The target is heat shock protein 15: MSSNTATVRLDKWLWAARFYKTRSIARNMVDGGKVHYNGQRSKPSKIVELGATIVLRQGHEEKTVVIEKISDQRRGAPEAQTLYRETEESILKREENTQKRKLNALYSPSPERRPDKKQRRDIIKFKNQ

The starting minibinder is: SNMTEEEFLRAIAEMVSDWREQPAYGEKDFVQDARELYKDYAGDEGEEEMRRFVREVLERYRQ

All structures here are computed rather than measured, so read every effect on binding as a prediction.

## Round 1: Met15 and Tyr25

The binder's Met15 rests against the target's Lys21 and Thr22, and its Tyr25 against the target's Arg74. Does changing methionine 15 to leucine and tyrosine 25 to aspartate cost affinity?

Prediction: Yes, modelled affinity falls. The variant has no reliable placement on the target. Lost packing may be responsible, but either substitution could be the cause, and neither is kept.

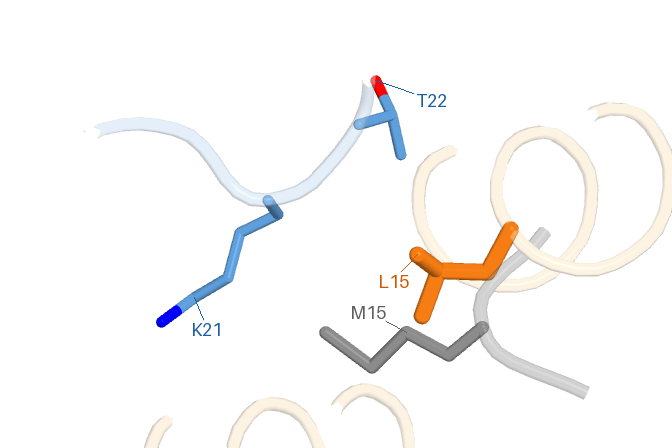
Methionine 15 to leucine beside target Lys21 and Thr22, with the old side chain gray, the new one orange and target residues blue. These views use one predicted model apiece and draw its polar contacts as dashes; only those that persist from model to model count as bonds in the text.

## Round 2: Glu5 and Tyr38

The binder's Glu5 sits near a like charge, target Asp122, while its Tyr38 grazes target Arg120. Does changing glutamate 5 to histidine and tyrosine 38 to isoleucine improve recognition?

Prediction: Yes, computed recognition improves greatly, making this the best design so far. Neither new residue holds a steady target contact, but the binder shifts. Its Glu21 gains a salt bridge to target Arg23, and its Gln22 reaches target Gln73 and the Asp72 backbone. Binder Asp40 loses its bridge to target Lys21, and binder Glu14 its hydrogen bond to the target's Ser24 backbone. Relief of charge repulsion may contribute, though neither substitution is tested alone.

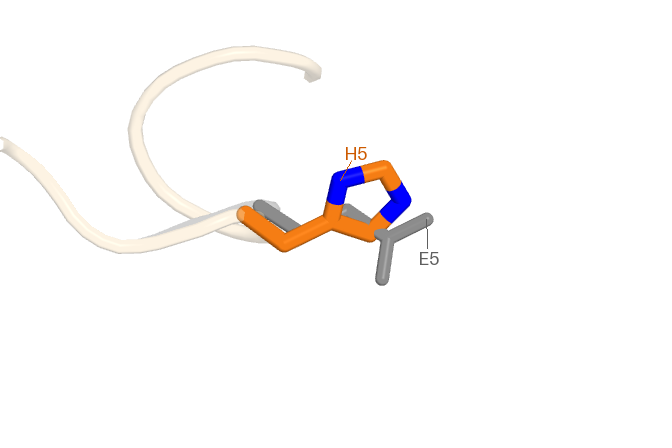
Glutamate 5 to histidine, with the old binder laid onto the new pose and no target residue close enough to draw.

## Round 3: Asn2

The binder's Asn2 lies in a loop and has no lasting target contact. Would asparagine 2 to tyrosine help or hurt the interaction?

Prediction: It is expected to hurt badly, and it is dropped. No dependable pose emerges, and the contacts do not explain why.

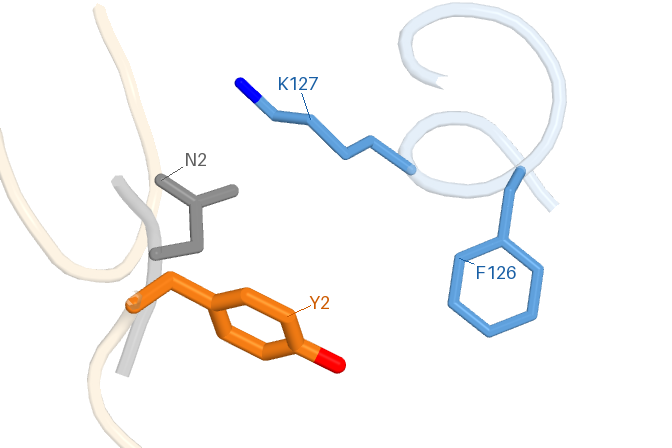
Asparagine 2 to tyrosine, overlaid on the earlier pose near target Phe126 and Lys127.

## Round 4: Asn2, Ala24 and Asp33

This round changes asparagine 2 to aspartate, alanine 24 to tryptophan and aspartate 33 to glutamine. In the binder, Asn2 has no steady partner, Ala24 nestles against target Gln73 and Arg75, and Asp33 forms salt bridges with target Arg18 and Arg74. Would the variant bind better or worse than the best design so far?

Prediction: Far worse, with no convincing modelled pose. Crowding at position 24 and lost charge pairing at position 33 are both plausible causes.

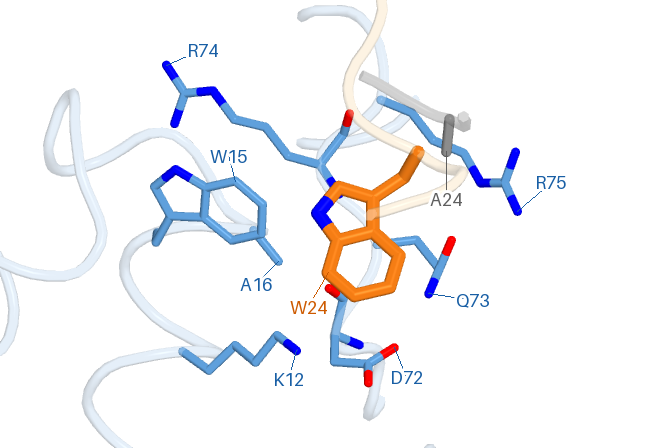
Alanine 24 to tryptophan, overlaid on the earlier pose among target Lys12, Trp15, Ala16, Asp72, Gln73, Arg74 and Arg75.

## Round 5: Gln22 and Glu36

In the binder's loop, Gln22 lies against target Trp15 and Gln73 and hydrogen bonds to the target backbone at Asp72 and Arg74. Binder Glu36 pairs with target Lys21. Would one anticipate weaker binding from glutamine 22 to glycine plus glutamate 36 to serine?

Prediction: Yes, much weaker binding is anticipated. The binder's placement becomes uncertain, perhaps because glycine has no side chain to reach the target and serine has no charge to offer the lysine.

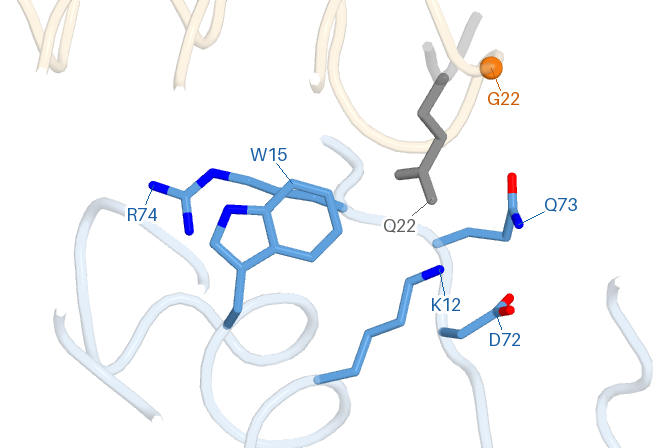
Glutamine 22 to glycine, overlaid on the earlier pose with target Lys12, Trp15, Asp72, Gln73 and Arg74.

## Round 6: Asp18, Gln22 and Asp29

Binder Asp18 hydrogen bonds to target Trp15 and pairs with target Arg23. Binder Gln22 holds the target backbone at Asp72 and Arg74, as binder Asp29 does at Gly76. Is affinity lost on changing aspartate 18 to leucine, glutamine 22 to valine and aspartate 29 to glutamine?

Prediction: Yes, computed affinity drops sharply, and no trustworthy pose remains. Removing acids and hydrogen bonding side chains probably suits this basic surface poorly, though the individual effects cannot be separated.

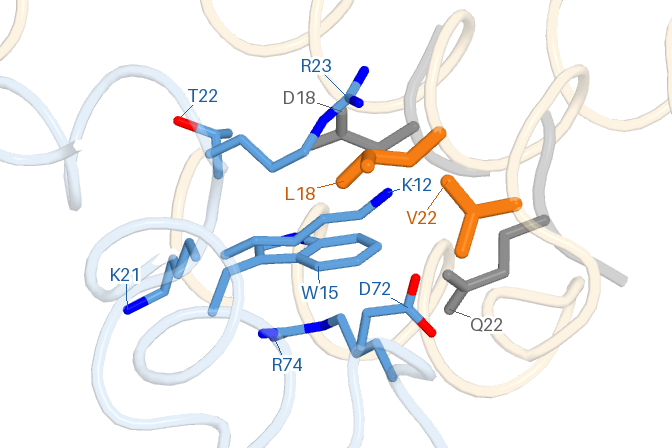
Aspartate 18 to leucine and glutamine 22 to valine, overlaid on the earlier pose with target Lys12, Trp15, Lys21, Thr22, Arg23, Asp72 and Arg74.

## Round 7: Ala11

Ala11, in the binder's first helix, only brushes target Thr22. Does alanine 11 to asparagine confer better recognition?

Prediction: Yes, modelled recognition improves, and the substitution joins those from round 2. Asn11 hydrogen bonds to target Thr22 and fits against both it and Ile25. Nearby, binder Glu14 gains hydrogen bonds to the target backbone at Arg23 and Ser24 and moves its packing from Thr22 to Arg23, while binder Glu21 loses its salt bridge. The longer, polar side chain seems to span a gap that alanine cannot.

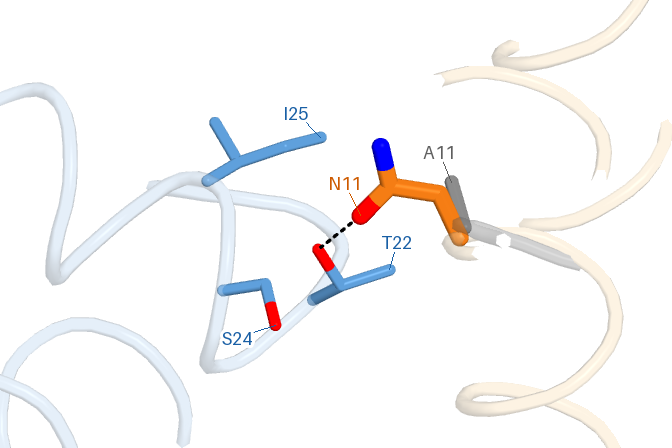
Alanine 11 to asparagine by target Thr22, Ser24 and Ile25, with the old binder laid onto the new pose.

## Round 8: Tyr41

Tyr41, in the binder's second helix, leans on target Gln119. Would tyrosine 41 to tryptophan help or hurt?

Prediction: Neither, really, so tyrosine stays. Trp41 meets target Pro115 and Ile123 instead, apparently exchanging one patch of packing for another of similar value.

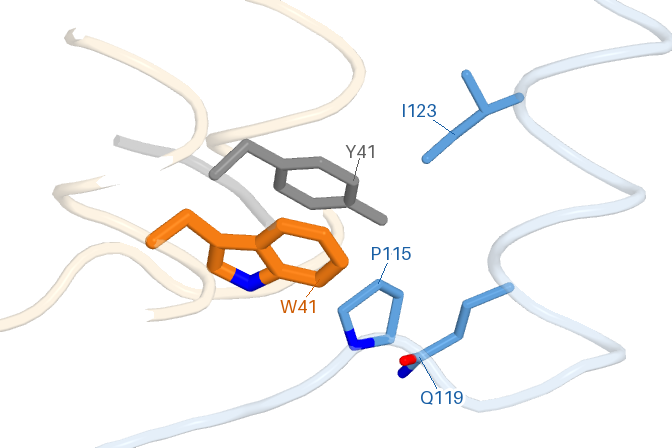
Tyrosine 41 to tryptophan with target Pro115, Gln119 and Ile123.

## Round 9: His5, Ala13 and Ala24

In the binder, His5 now hydrogen bonds to target Asp122, Ala13 has no steady partner, and Ala24 touches target Gln73 and Arg75. Does changing histidine 5 to glutamate, alanine 13 to arginine and alanine 24 to serine sacrifice binding strength?

Prediction: No, predicted strength is preserved, but without a gain nothing is carried forward. Glu5 pairs with target Lys125 while sitting near the like charge of Asp122. Arg13 reaches target Phe126 and Gln129, and the binder's new Ser24 hydrogen bonds to target Gln73. The added contacts may merely offset the repulsion.

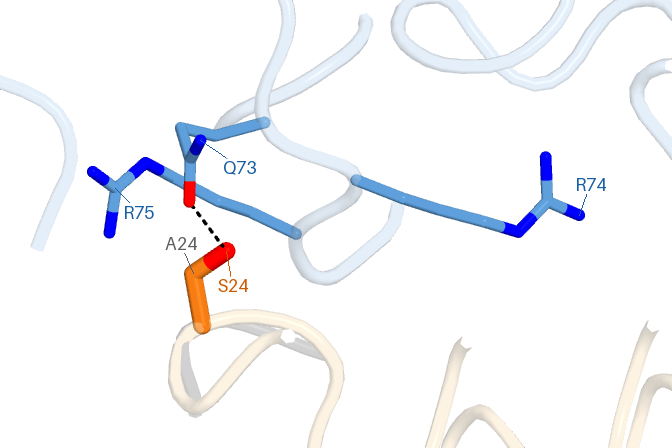
Alanine 24 to serine with target Gln73, Arg74 and Arg75.

## Round 10: Phe53

Phe53, in the binder's third helix, lies against target Phe126. With phenylalanine 53 changed to glutamate, would the variant bind the target better or worse than the best design so far?

Prediction: Neither; computed binding is about the same, and phenylalanine stays. The pose shifts and Glu53 only skims Phe126, suggesting that this aromatic contact contributes little at this stage.

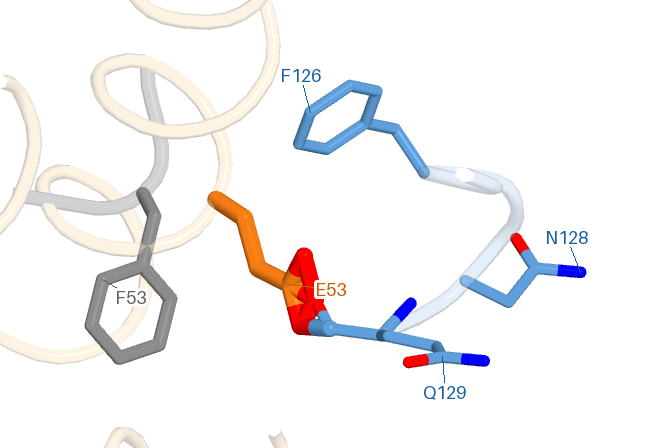
Phenylalanine 53 to glutamate near target Phe126, Asn128 and Gln129, with the old binder laid onto the new pose.

## Round 11: Glu49

Glu49, also in the binder's third helix, has no persistent target contact. Should one expect weaker binding from glutamate 49 to aspartate?

Prediction: No, comparable binding is expected, and the design stays as it is. Asp49 finds no steady partner either, so shortening the side chain while keeping its charge probably matters little.

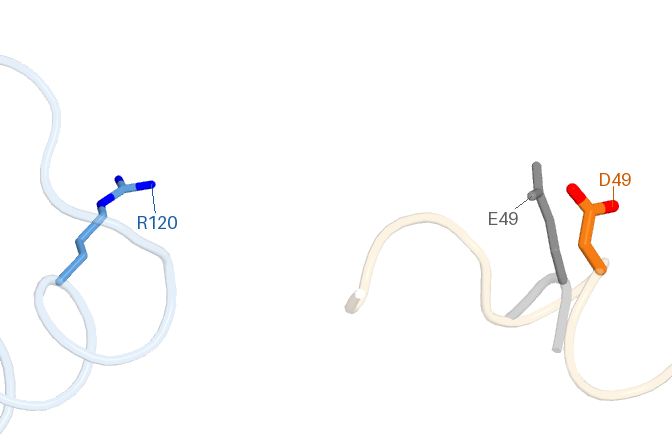
Glutamate 49 to aspartate with target Arg120.

## Round 12: Tyr41 and Gly46

Binder Tyr41 contacts target Gln119, and the binder's loop residue Gly46 just reaches target Pro115. Does a variant with tyrosine 41 to tryptophan and glycine 46 to lysine lose affinity?

Prediction: No, modelled affinity is about the same, and the pair is not kept. Neither new side chain engages the target consistently. Since tryptophan alone is also neutral, the lysine appears to add little here.

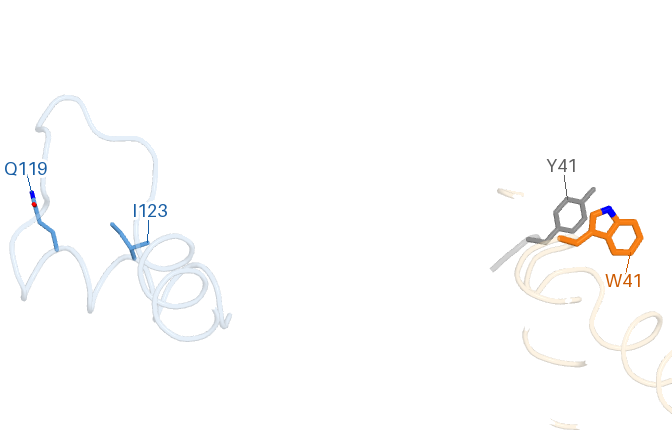
Tyrosine 41 to tryptophan with target Gln119 and Ile123.

## Round 13: His5 and Ala24

Binder His5 hydrogen bonds to target Asp122, and binder Ala24 tucks against target Gln73 and Arg75. Do histidine 5 to tryptophan and alanine 24 to glycine improve recognition?

Prediction: No, computed recognition worsens greatly, leaving the pose unresolved. Glycine may loosen the loop and remove its packing, or tryptophan may fit poorly beside Asp122.

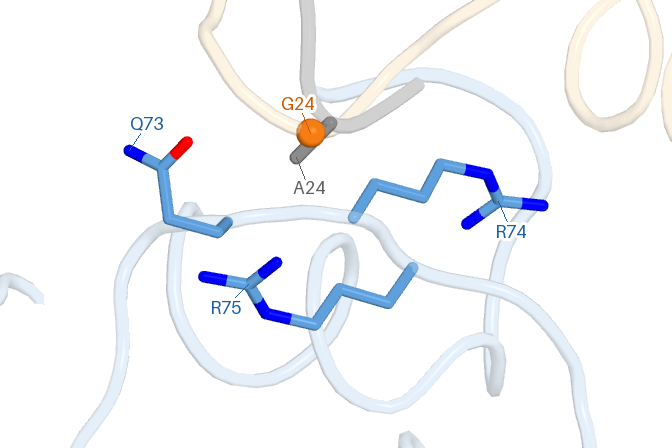
Alanine 24 to glycine, overlaid on the earlier pose with target Gln73, Arg74 and Arg75.

## Round 14: Asp29

Asp29, in the binder's second helix, forms a salt bridge with target Arg18 and a hydrogen bond to the target's Gly76 backbone. Would aspartate 29 to phenylalanine help or hurt?

Prediction: It is expected to hurt a great deal. The variant cannot be placed with confidence. This site likely needs a small acid, since a bulky nonpolar ring can replace neither interaction.

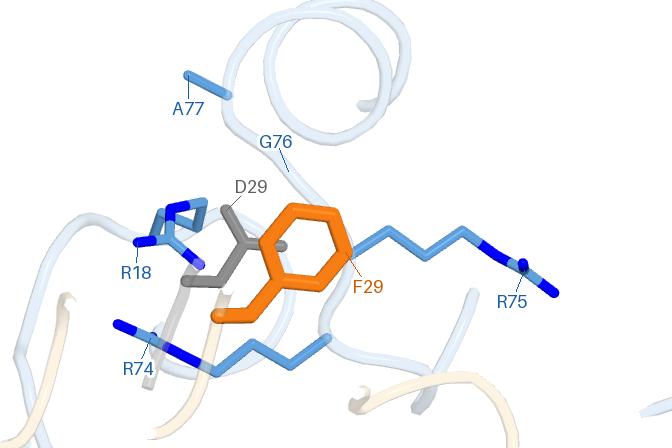
Aspartate 29 to phenylalanine with target Arg18, Arg74, Arg75, Gly76 and Ala77.

## Round 15: His5, Ile38 and Gly46

In the binder, His5 bonds to target Asp122, Ile38 has no steady target contact, and Gly46 grazes target Pro115. Is binding strength sacrificed by histidine 5 to glutamate, isoleucine 38 to tyrosine and glycine 46 to lysine?

Prediction: No, predicted strength improves, and this becomes the best design so far. Glu5 only brushes target Ile123, while Tyr38 and Lys46 have no lasting target partners. The pose shifts, bringing binder Leu37 against target Lys21 as binder Glu36 loses its salt bridge there.

This reverses both round 2 substitutions, so their value seems to depend on the surrounding sequence, and repulsion at position 5 cannot be a general explanation. The contacts single out no substitution as the cause of the gain.

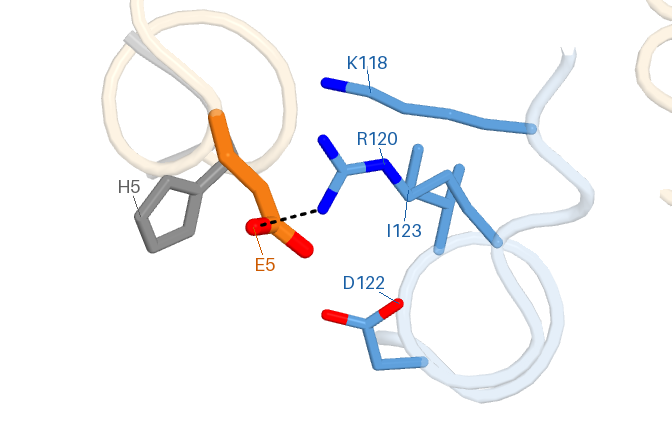
Histidine 5 to glutamate with target Lys118, Arg120, Asp122 and Ile123.

## Round 16: Tyr41

Binder Tyr41 now rests on target Ile123. Would a variant with tyrosine 41 to aspartate bind better or worse than the best design so far?

Prediction: Far worse, with no reliable modelled pose. Given that tryptophan is tolerated in earlier rounds, this position probably favors a large ring over a short acid beside the nonpolar isoleucine.

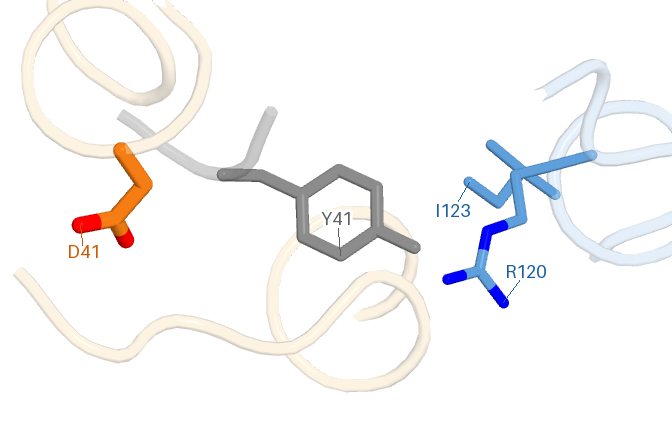
Tyrosine 41 to aspartate, overlaid on the earlier pose with target Arg120 and Ile123.

## Round 17: Phe8

Phe8, in the binder's first helix, also presses against target Ile123. Would one anticipate weaker binding from phenylalanine 8 to leucine?

Prediction: Yes, much weaker binding is anticipated. Leu8 makes no steady target contact, and the binder's Tyr25, Asp29 and Leu37 lose touch with the target's Trp15, Gly76 and Lys21, respectively. Leucine is hydrophobic too, but seems too short to keep the binder seated.

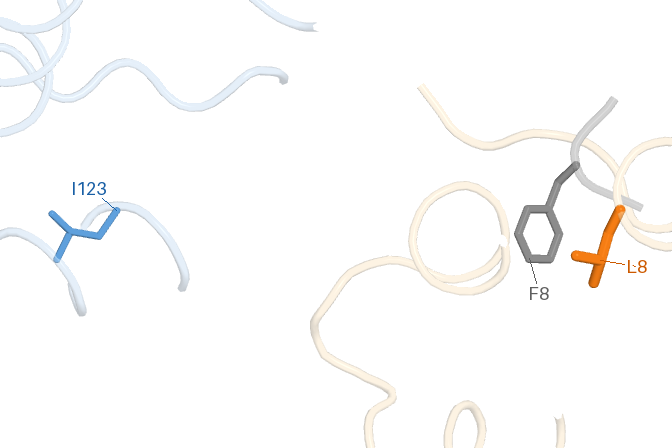
Phenylalanine 8 to leucine with target Ile123.

## Round 18: Met3, Gln22 and Tyr61

Binder Gln22 grips target Trp15 and the loop from Asp72 to Arg74. Binder Met3 lightly touches target Ile25, and binder Tyr61 skims target Phe126 and Lys127. Does changing methionine 3 to tyrosine, glutamine 22 to tryptophan and tyrosine 61 to valine cost affinity?

Prediction: Yes, modelled affinity falls steeply. The binder adopts a different pose, with Tyr3 at target Gln73 and Arg74, Trp22 at target Ile25 and Asn28, and Val61 disengaged. Losing glutamine's hydrogen bonds to the target backbone is a plausible cause, although position 22 is never changed alone.

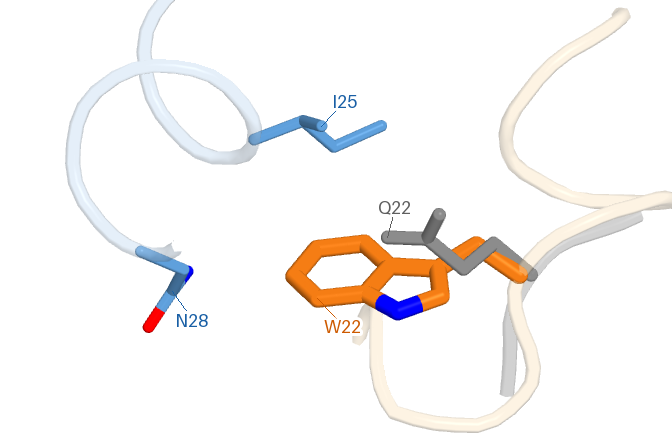
Glutamine 22 to tryptophan by target Ile25 and Asn28, with the old binder laid onto the new pose.

## Round 19: Glu5, Glu14 and Ala24

Binder Glu14 pairs with target Arg23 and hydrogen bonds to target Ser24 and the backbone of both. Binder Glu5 grazes target Ile123, and binder Ala24 meets target Gln73 and Arg75. Does recognition improve with glutamate 5 to aspartate, glutamate 14 to serine and alanine 24 to threonine?

Prediction: No, computed recognition is far worse. Asp5 has no steady partner, Ser14 bonds to target Thr22, and Thr24 bonds to the target's Asp72 backbone. As the pose shifts, binder Asp18 gains hydrogen bonds to target Trp15 and Arg23, but binder Asn11 loses its hold on target Thr22 and Ile25. Serine probably lacks the reach and charge to replace glutamate, though the other substitutions may contribute.

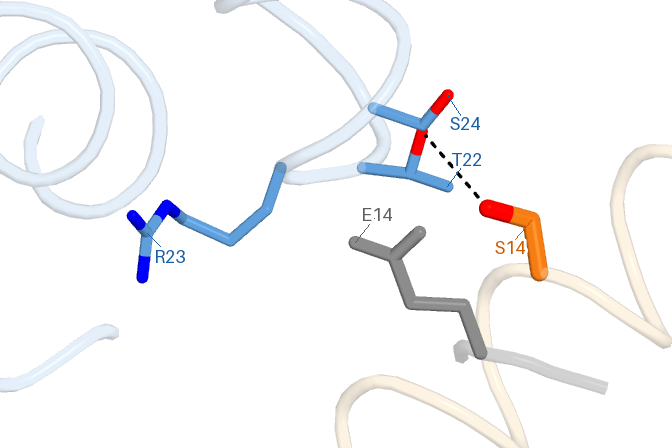
Glutamate 14 to serine with target Thr22, Arg23 and Ser24.

## What the predictions favor

The best design overall comes from round 15: SNMTEEEFLRNIAEMVSDWREQPAYGEKDFVQDARELYKDYAGDEKEEEMRRFVREVLERYRQ

It is predicted to bind far better than the start, yet differs only by alanine 11 to asparagine and glycine 46 to lysine. Only the asparagine is tested alone.

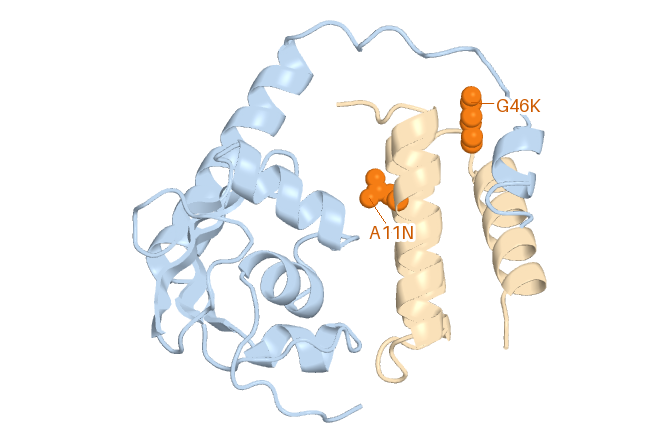
The final complex, with the target pale blue, the binder pale orange and side chains that differ from the start as orange spheres.

The predictions favor acidic side chains facing the target's basic ones: binder Glu14 and Asp18 at target Arg23, binder Asp29 and Asp33 around target Arg18 and Arg74, and binder Asp40 at target Lys21. The evidence is most direct for Asp29.

They also favor well placed amides, with binder Asn11 at target Thr22 and binder Gln22 along the target backbone at Asp72 and Arg74. Binder position 24 appears to suit alanine or serine. Variants with glycine, threonine or tryptophan there fare much worse, though always alongside other substitutions.

Against target Ile123, the predictions prefer aromatic rings at binder positions 8 and 41, while positions 49 and 53 tolerate the substitutions tried. They argue against shrinking Phe8, putting an acid at position 41, or trading the binder's charged and hydrogen bonding contacts for nonpolar bulk.